# Side-chain changes in a minibinder for a prephenate dehydrogenase dimerization domain-containing protein

The target is a prephenate dehydrogenase dimerization domain-containing protein from Pseudonocardiaceae.

Target sequence: SAAEHDSAVARISHLPHVFAEILAAVGADGGPLALSLAAGSFRDTTRVAGSDPELVRAMTEGNRVALLDAVDDALGRLGAARGSLASTGALQTTVDAGFRARTELEELGASARTRTTVALRGDDDLRKLRELGDRGGRVVSLESGGATVELPTP

Starting binder sequence: MSIKLDLKDLKFDDEEFSISPNIYAKPFKIGSDKFLELSSKSGKVRLFLEIDKDGKGYIAEYNER

Backbone model:
């Protein structure tokens, strides 16, 4: 559904852009020494913060309701991480959850997949393509009047 | 049969091109992240795909007026 798509996109695309901006700002607040120590992890996680601000805002603000839900979820998880640091000094719950989620993503990418061709000739075809995306479909190529989509097999 | 254009082979240069008379594609970048906008001539439906390192496009946003 549209609501399910908006919620998914907010979590996997829009929220990462918001966090990239926040991480870049937090890092810069550490001053020139902190920035001089930046390495792969900081550069990788803040890469999209270097993008045109108007384009980033258009993408994120266009999904405001779903993005707010994703931000609320992230704040809850960050608050829990802070609480654990302040009490036990440990981040095991946070780190394990992130590792499991990343492992799940990698396993989904390794799943057997089938390819199908979809038409791209009118408004309804874009709606159908959105529906395939909701089922995990990924576009791999374009062709005259259509596209090839890769779907996970059950 | 028409030539297939793999998403990994697109130029992400903001140049719009036609897939069919009523559907346009525009590859573009935000920072190092690559995107493909698919839009209808009517202006009513737009899809944004985020393209990963393997050249696969995930639906990132959908807008309908």
């Amino acid at each position: 559904s549209a609501a399910e798509h908006d919620s998914a996109v907010a979590r996997i695309s829009h929220l990462p852009h918001v966090f990239a901006e926040i991480l870049a700002a937090v890092g810069a607040d550490g001053g020139p020494l902190a920035l001089s120590l930046a390495a792969g992890s900081f550069r990788d996680t803040t890469r999209v913060a270097g993008s045109d601000p108007e384009l980033v805002r258009a993408m994120t603000e266009g999904n405001r309701v779903a993005l707010l839900d994703a931000v609320d979820d992230a704040l809850g998880r960050l608050g829990a991480a802070r609480g654990s640091l302040a009490s036990t000094g440990a981040l095991q719950t946070t780190v394990d959850a992130g590792f499991r989620a990343r492992t799940e993503l990698e396993e989904l990418g390794a799943s057997a997949r089938t390819r199908t061709t979809v038409a791209l000739r009118g408004d309804d075809d874009l709606r159908k393509l959105r529906e395939l995306g909701d089922r995990g479909g990924r576009v791999v190529s374009l062709e005259s009047g259509g596209a090839t989509v890769e779907l996970p097999t059950p | 049969m028409s030539i297939k254009l793999d998403l990994k082979d697109l130029k992400f240069d903001d140049e719009e091109f036609s897939i069919s008379p009523n559907i346009y594609a525009k590859p573009f970048k935000i920072g190092s992240d690559k995107f493909l906008e698919l839009s209808s001539k009517s202006g009513k439906v737009r899809l944004f795909l985020e393209i990963d390192k393997d050249g696969k496009g995930y639906i990132a946003e959908y807008n309908e007026r």

All structures and outcomes here come from computation, and no affinity has been measured.

## Ile3Leu

Ile3, in a loop at the binder's N-terminus, only grazes target Leu142 and Glu143. Replacing it with leucine leaves predicted affinity essentially unchanged, and the starting design remains the reference. Leu3 forms a main-chain hydrogen bond with target Ser144, an interaction that does not require a particular side chain.

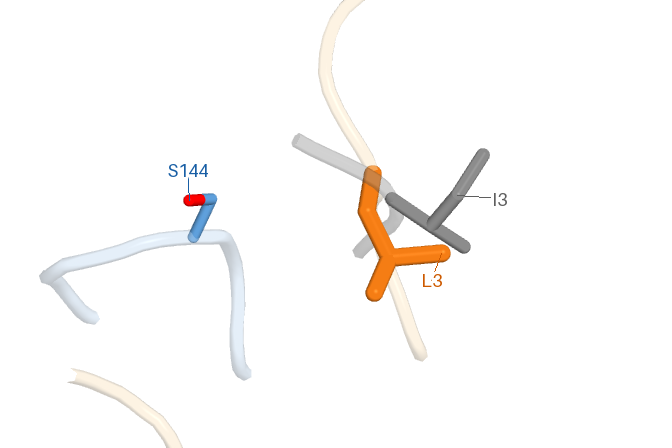
Ile3Leu beside target Ser144, with the old side chain in gray, the new one in orange and the target in blue. Each close-up shows one of several predicted models, with close polar atoms joined by dashes; the description keeps to bonds found in a majority of the models.

## Ile59Leu and Glu61Ile

Both mutations lie in the binder's sixth strand, where Ile59 rests against target His5 and Gly133, and Glu61 brushes His5, Val9 and Met59. Computed binding holds level, so neither is kept. Leu59 leans on target Arg130 instead, and Ile61 only skims Leu55. The variant appears to trade contacts without burying much more hydrophobic surface.

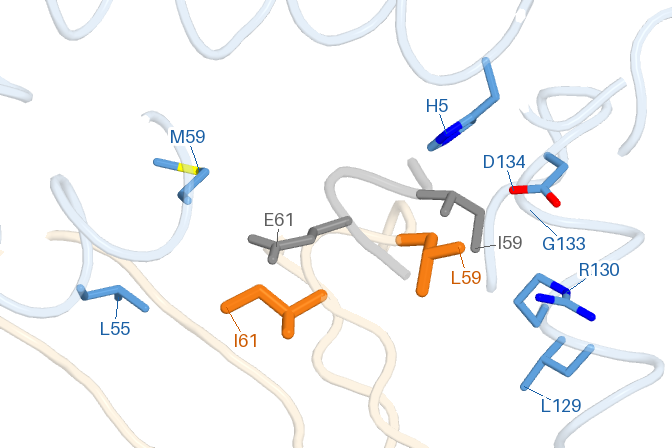
Ile59Leu and Glu61Ile among target residues including His5, Leu55, Arg130 and Gly133.

## Leu7Phe

Leu7, in the loop after the binder's first strand, lies along target Val139 to Leu142 and shares a main-chain hydrogen bond with Val140. Phenylalanine here is predicted to impair binding and is discarded. The ring still meets target Val139, Val140 and Leu142, but the hydrogen bond and the Ser141 contact are gone. Its bulk probably holds the binder's backbone away from the target strand.

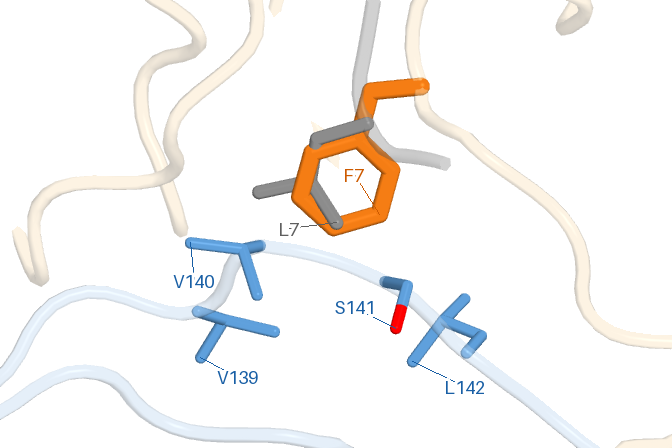
Leu7Phe against target Val139, Val140, Ser141 and Leu142.

## Lys56Tyr

In the binder's sixth strand, Lys56 touches target Arg138 and Val140. Its positive charge forms a salt bridge with target Glu150 but also sits near the like charge of Arg138. With tyrosine, predicted affinity is higher, and this variant becomes the reference.

Tyr56 keeps the Arg138 and Val140 contacts and gives up the salt bridge, while binder Glu50 loses a hydrogen bond to target Ser13. A neutral ring likely suits this spot because it can cover both arginine and valine without charge repulsion.

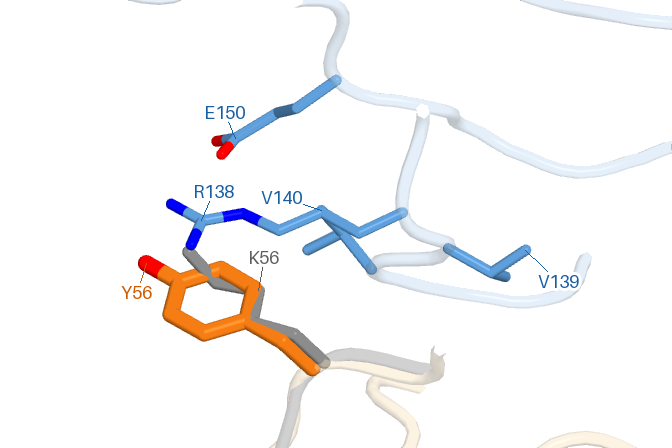
Lys56Tyr with target Arg138, Val139, Val140 and Glu150.

## Leu10Phe and Tyr62Gln

Binder Leu10 is a loop residue with no lasting target contact, whereas Tyr62, in the sixth strand, lies against target Arg127 and Arg130. The double mutant is inferior by the score and is dropped. Phe10 reaches target Leu142, but binder Leu7 loses its own contact there. Gln62 touches and hydrogen-bonds to target Arg130 while leaving Arg127. Either crowding of Leu7 or loss of the ring across the arginines could be responsible.

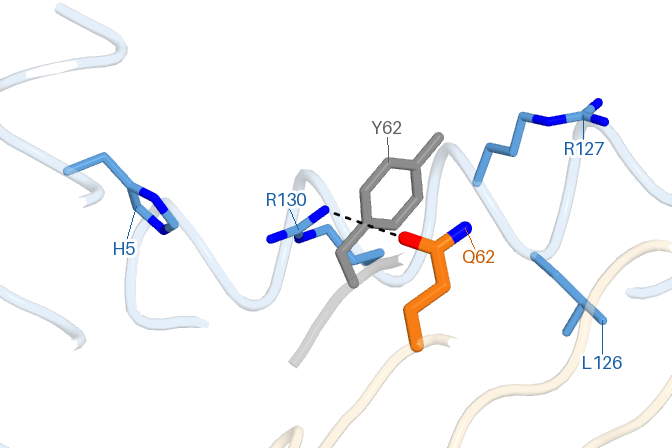
Tyr62Gln near target His5, Leu126, Arg127 and Arg130.

## Leu47Ile

From the binder's fifth strand, Leu47 meets Leu129 and Arg130 on a target helix. Isoleucine is expected to make little difference to affinity, so leucine stays. Ile47 keeps both contacts and adds target Leu126, which binder Leu38 relinquishes. The helix face seems to accept either aliphatic shape.

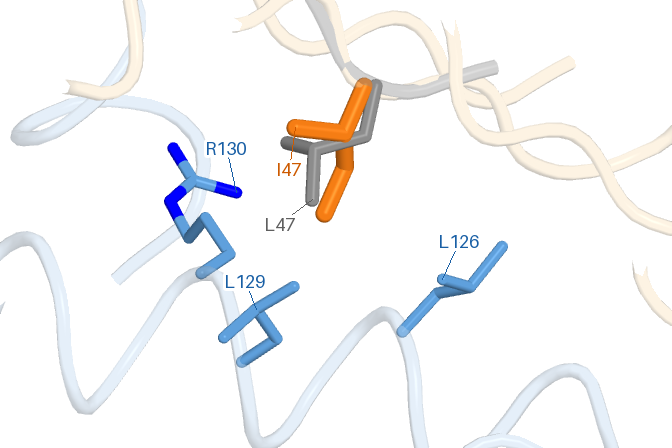
Leu47Ile facing target Leu126, Leu129 and Arg130.

## Ile19Val

Ile19, in the binder's second strand, touches target Leu120, Leu142 and Gly145, and its main chain hydrogen-bonds to that of Gly145. Shortening it to valine has no clear effect on computed binding, and the reference stands. Val19 loses only the Leu142 contact, suggesting that isoleucine's extra carbon is dispensable.

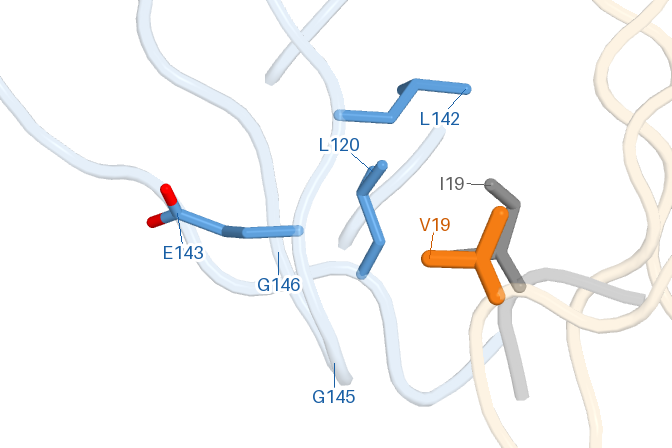
Ile19Val among target Leu120, Leu142, Glu143, Gly145 and Gly146.

## Leu49Ser and Glu50Ala

In the binder's fifth strand, Leu49 contacts target Val139, and Glu50 lightly touches Ser13. Computed binding goes down with serine and alanine, and the pair is rejected. Neither new residue holds a steady contact, and the binder shifts on the target, losing hydrogen bonds to target Arg47 and Ser51. Removing a hydrophobic support beside target Val139 is a plausible cause, although the two mutations are not tested separately.

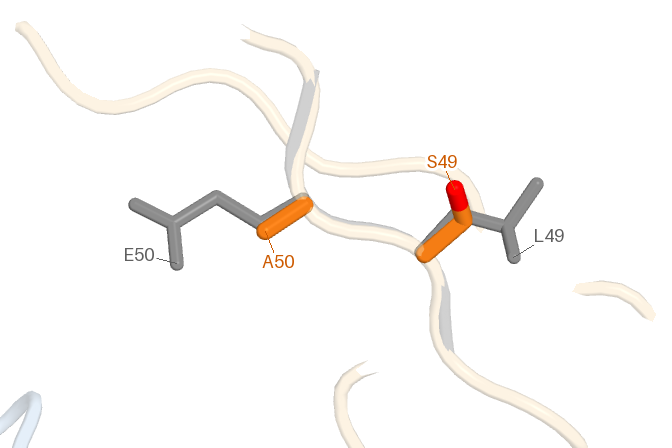
Leu49Ser and Glu50Ala, with the old binder superimposed on the new pose and no target residue near enough to draw.

## Phe28Arg

Phe28, in the binder's third strand, rests on target Leu55. The arginine variant is comparable by the score and is not adopted. Arg28 finds no stable partner, so the ring's contact with the target probably contributes little.

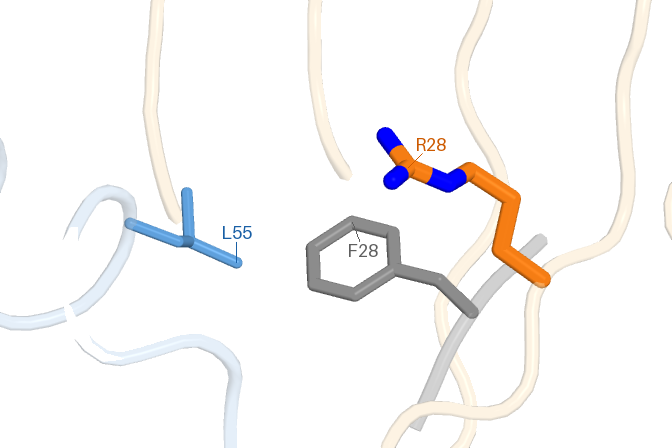
Phe28Arg near target Leu55.

## Phe28Met and Phe35Tyr

This variant replaces the same binder ring next to target Leu55, together with fourth-strand Phe35, which touches target Met59. Predicted affinity stays about the same, and both phenylalanines are retained. Met28 makes no persistent contact, while Tyr35 meets target Leu55 and hydrogen-bonds to His17. The new bond may do little more than repay the cost of taking a hydroxyl out of water.

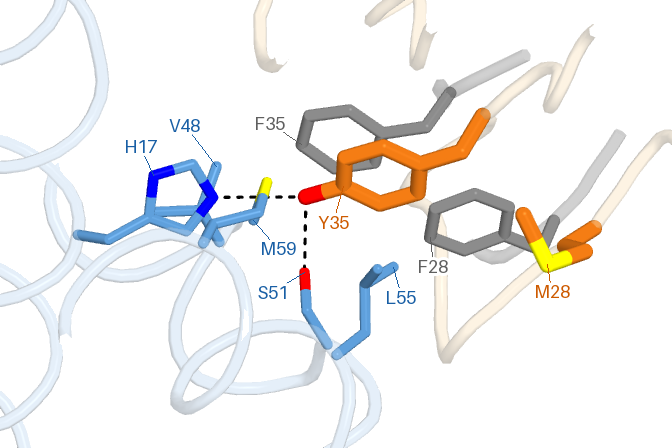
Phe28Met and Phe35Tyr with target His17, Val48, Ser51, Leu55 and Met59.

## Lys4Met and Ile19Trp

Lys4, in the binder's first strand, lies against target Glu143, and Ile19 sits among target Leu120, Leu142 and Gly145. Together these mutations are expected to reduce affinity, and they are set aside.

Met4 touches target Ser141 and Glu143. Trp19 meets Leu142, Glu143 and Gly145 and hydrogen-bonds to the Gly146 backbone, but loses Leu120 and the main-chain bond to Gly145. Binder Leu7 and Phe17 also part from target Leu142. The indole may be too large for this cluster, though Met4 could share the responsibility.

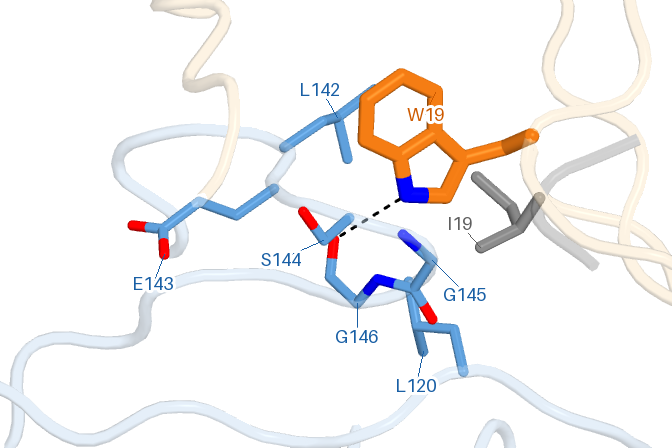
Ile19Trp beside target Leu120 and the stretch from Leu142 to Gly146.

## Lys4Asn and Ile59Val

In the reference, binder Lys4 contacts target Glu143, and binder Ile59 contacts target His5. The two shorter side chains are predicted to improve binding, and the variant, which still carries Tyr56, takes over as the reference.

Asn4 only skims target Leu142 and Glu143, while Val59 settles against Arg130. Binder Ile3 gains backbone hydrogen bonds to target Ser144, and binder Asp33 loses its salt bridge with target Arg47. Closer backbone pairing may help, but Ser144 and Arg130 contacts also appear in earlier neutral variants. The contacts thus leave the gain partly unexplained, and neither mutation can be credited alone.

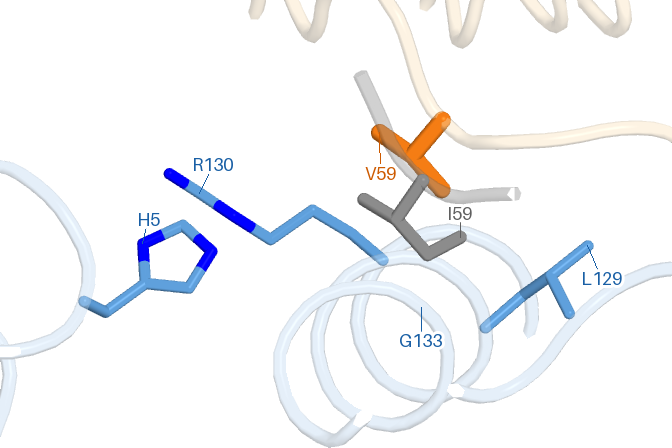
Ile59Val with target His5, Leu129, Arg130 and Gly133.

## Val45Thr and Ala60Pro

Val45, in the binder's fifth strand, touches target Asp123 and Leu126, while Ala60, in the sixth, grazes target His14. Predicted affinity is far lower for this variant, which is abandoned.

Thr45 keeps valine's contacts and adds hydrogen bonds to target Asp123, and Pro60 has no steady partner. Binder Tyr62 comes away from target Arg127 and Arg130, and binder Ser20 from target Arg121. Proline lacks an amide hydrogen and fits poorly within a sheet, so it may distort the strand carrying Tyr62. A penalty from the more polar threonine cannot be excluded.

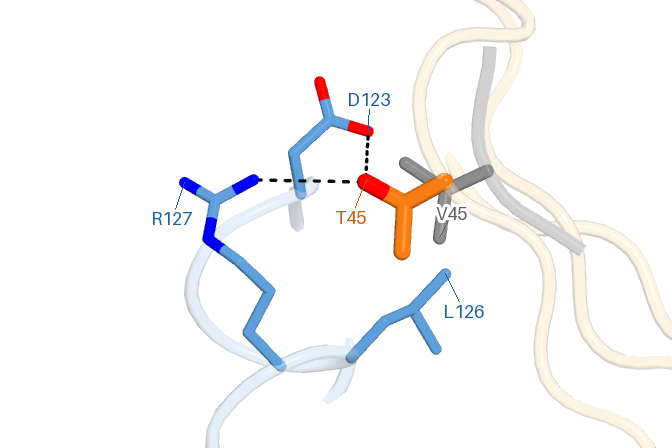
Val45Thr next to target Asp123, Leu126 and Arg127.

## Leu7Gln and Ile19Lys

Binder Leu7 and Ile19 both touch target Leu142, and their main chains bond to target Val140 and Gly145, respectively. The polar replacements are predicted to impair binding and are not carried forward. Neither keeps a stable contact, the binder moves, and its Ile3 and Leu5 lose their backbone bonds to target Ser144 and Leu142. Nonpolar side chains at one or both positions probably help hold the backbones in register.

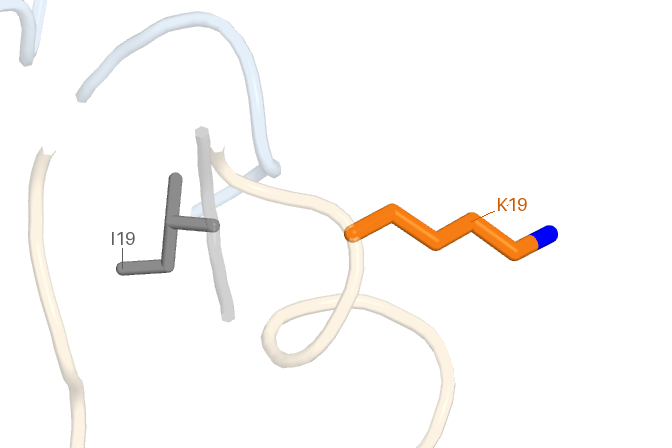
Ile19Lys, with the old binder overlaid on the new pose and no target residue within drawing range.

## Asp6Lys and Phe35Tyr

Asp6, in the binder's first strand, brushes target Val140 and Ser141, and binder Phe35 has no consistent contact in the current reference. Computed binding is much the same after both mutations, so neither is adopted. Lys6 remains peripheral, and Tyr35 touches target Met59. The reversed charge is probably tolerated because it stays largely in solvent.

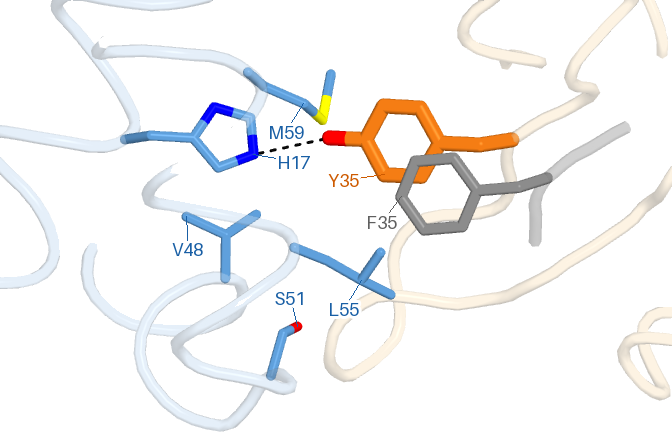
Phe35Tyr among target His17, Val48, Ser51, Leu55 and Met59.

## Phe48Tyr

Phe48, in the binder's fifth strand, makes no regular contact with the target. Tyrosine is equivalent by the score, and the reference is unchanged. Tyr48 reaches target Leu55, another sign that this residue offers little to the binder.

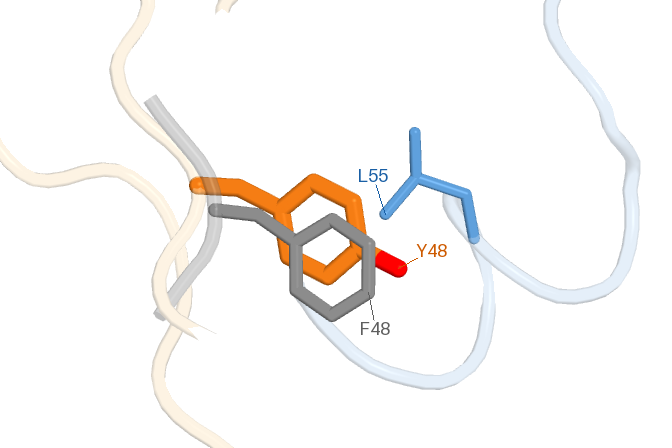
Phe48Tyr beside target Leu55.

## Ile19Val

Valine now enters the reference containing Asn4 and Val59, where binder Ile19 still touches target Leu120, Leu142 and Gly145. Predicted affinity hardly moves, and isoleucine is retained. Val19 preserves the main-chain bond to target Gly145 but falls short of Leu142, and binder Ser20 loses contact with target Arg121. Tolerance in both backgrounds suggests that a compact, branched hydrophobic residue suffices.

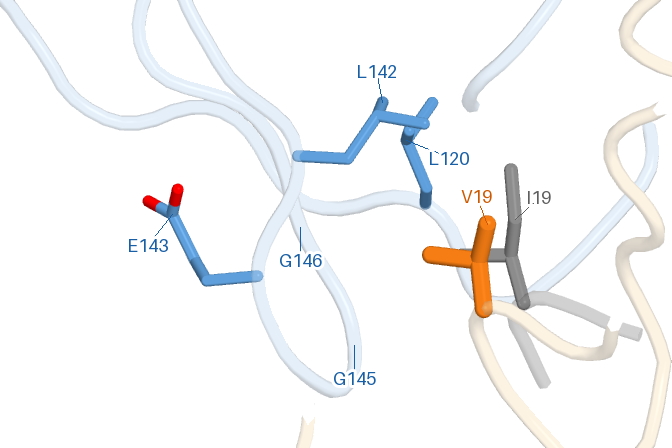
Ile19Val with target Leu120, Leu142, Glu143, Gly145 and Gly146.

## Ile3Leu and Leu5Ile

Binder Ile3 and first-strand Leu5 engage target Ser144 and Leu142, respectively, through their backbones. Swapping the isomers leaves computed binding about level, and the swap is not kept. The hydrogen bonds persist, and Leu3 adds contacts with target Leu142 and Glu143. Main-chain pairing appears to matter more here than side-chain branching.

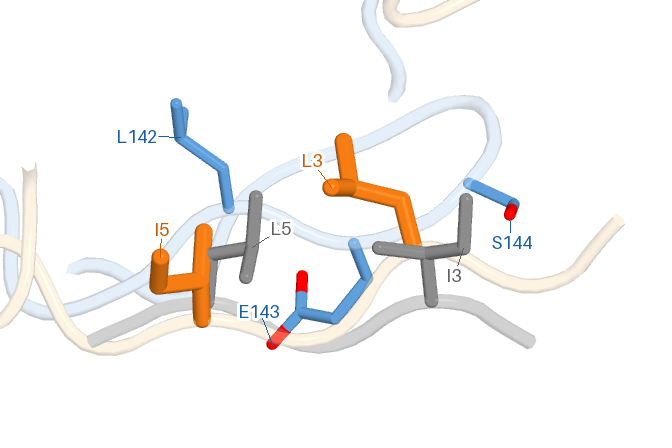
Ile3Leu and Leu5Ile along target Leu142, Glu143 and Ser144.

## What the predictions favor for this target

The best design carries Lys4Asn, Lys56Tyr and Ile59Val. Its predicted affinity is higher than that of the starting design, and its interface is modelled with confidence.

Final binder sequence: MSINLDLKDLKFDDEEFSISPNIYAKPFKIGSDKFLELSSKSGKVRLFLEIDKDGYGYVAEYNER

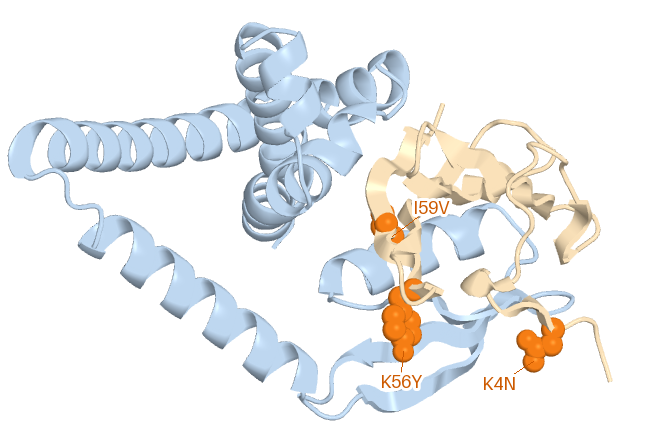
The final complex, with the target in pale blue, the binder in pale orange and the side chains that differ from the start as orange spheres.

The predictions favor a binder that pairs its backbone with the target segment from Val139 to Gly145, through binder positions 3, 5, 7, 19 and 57. Moderately sized aliphatic side chains support this pairing: leucine at 7, isoleucine or valine at 19, and probably leucine at 49. On the neighboring target helix, Leu126 and Leu129 are met by binder Val45 and by leucine or isoleucine at 47.

Near the target's arginines, the predictions favor tyrosine over lysine at binder position 56, beside Arg138, and suggest keeping Tyr62 across Arg127 and Arg130. Asn4 and Val59 are supported only as a pair. Binder positions 6, 28, 35 and 48 tolerate the substitutions tried, with no predicted benefit.

Phenylalanine at binder position 7 is best avoided. With less certainty, since each comes with a second mutation, so are tryptophan at 19, polar residues at 7, 19 or 49, and glutamine at 62. The combination of Thr45 and Pro60 brings the largest predicted loss, despite its added hydrogen bonds.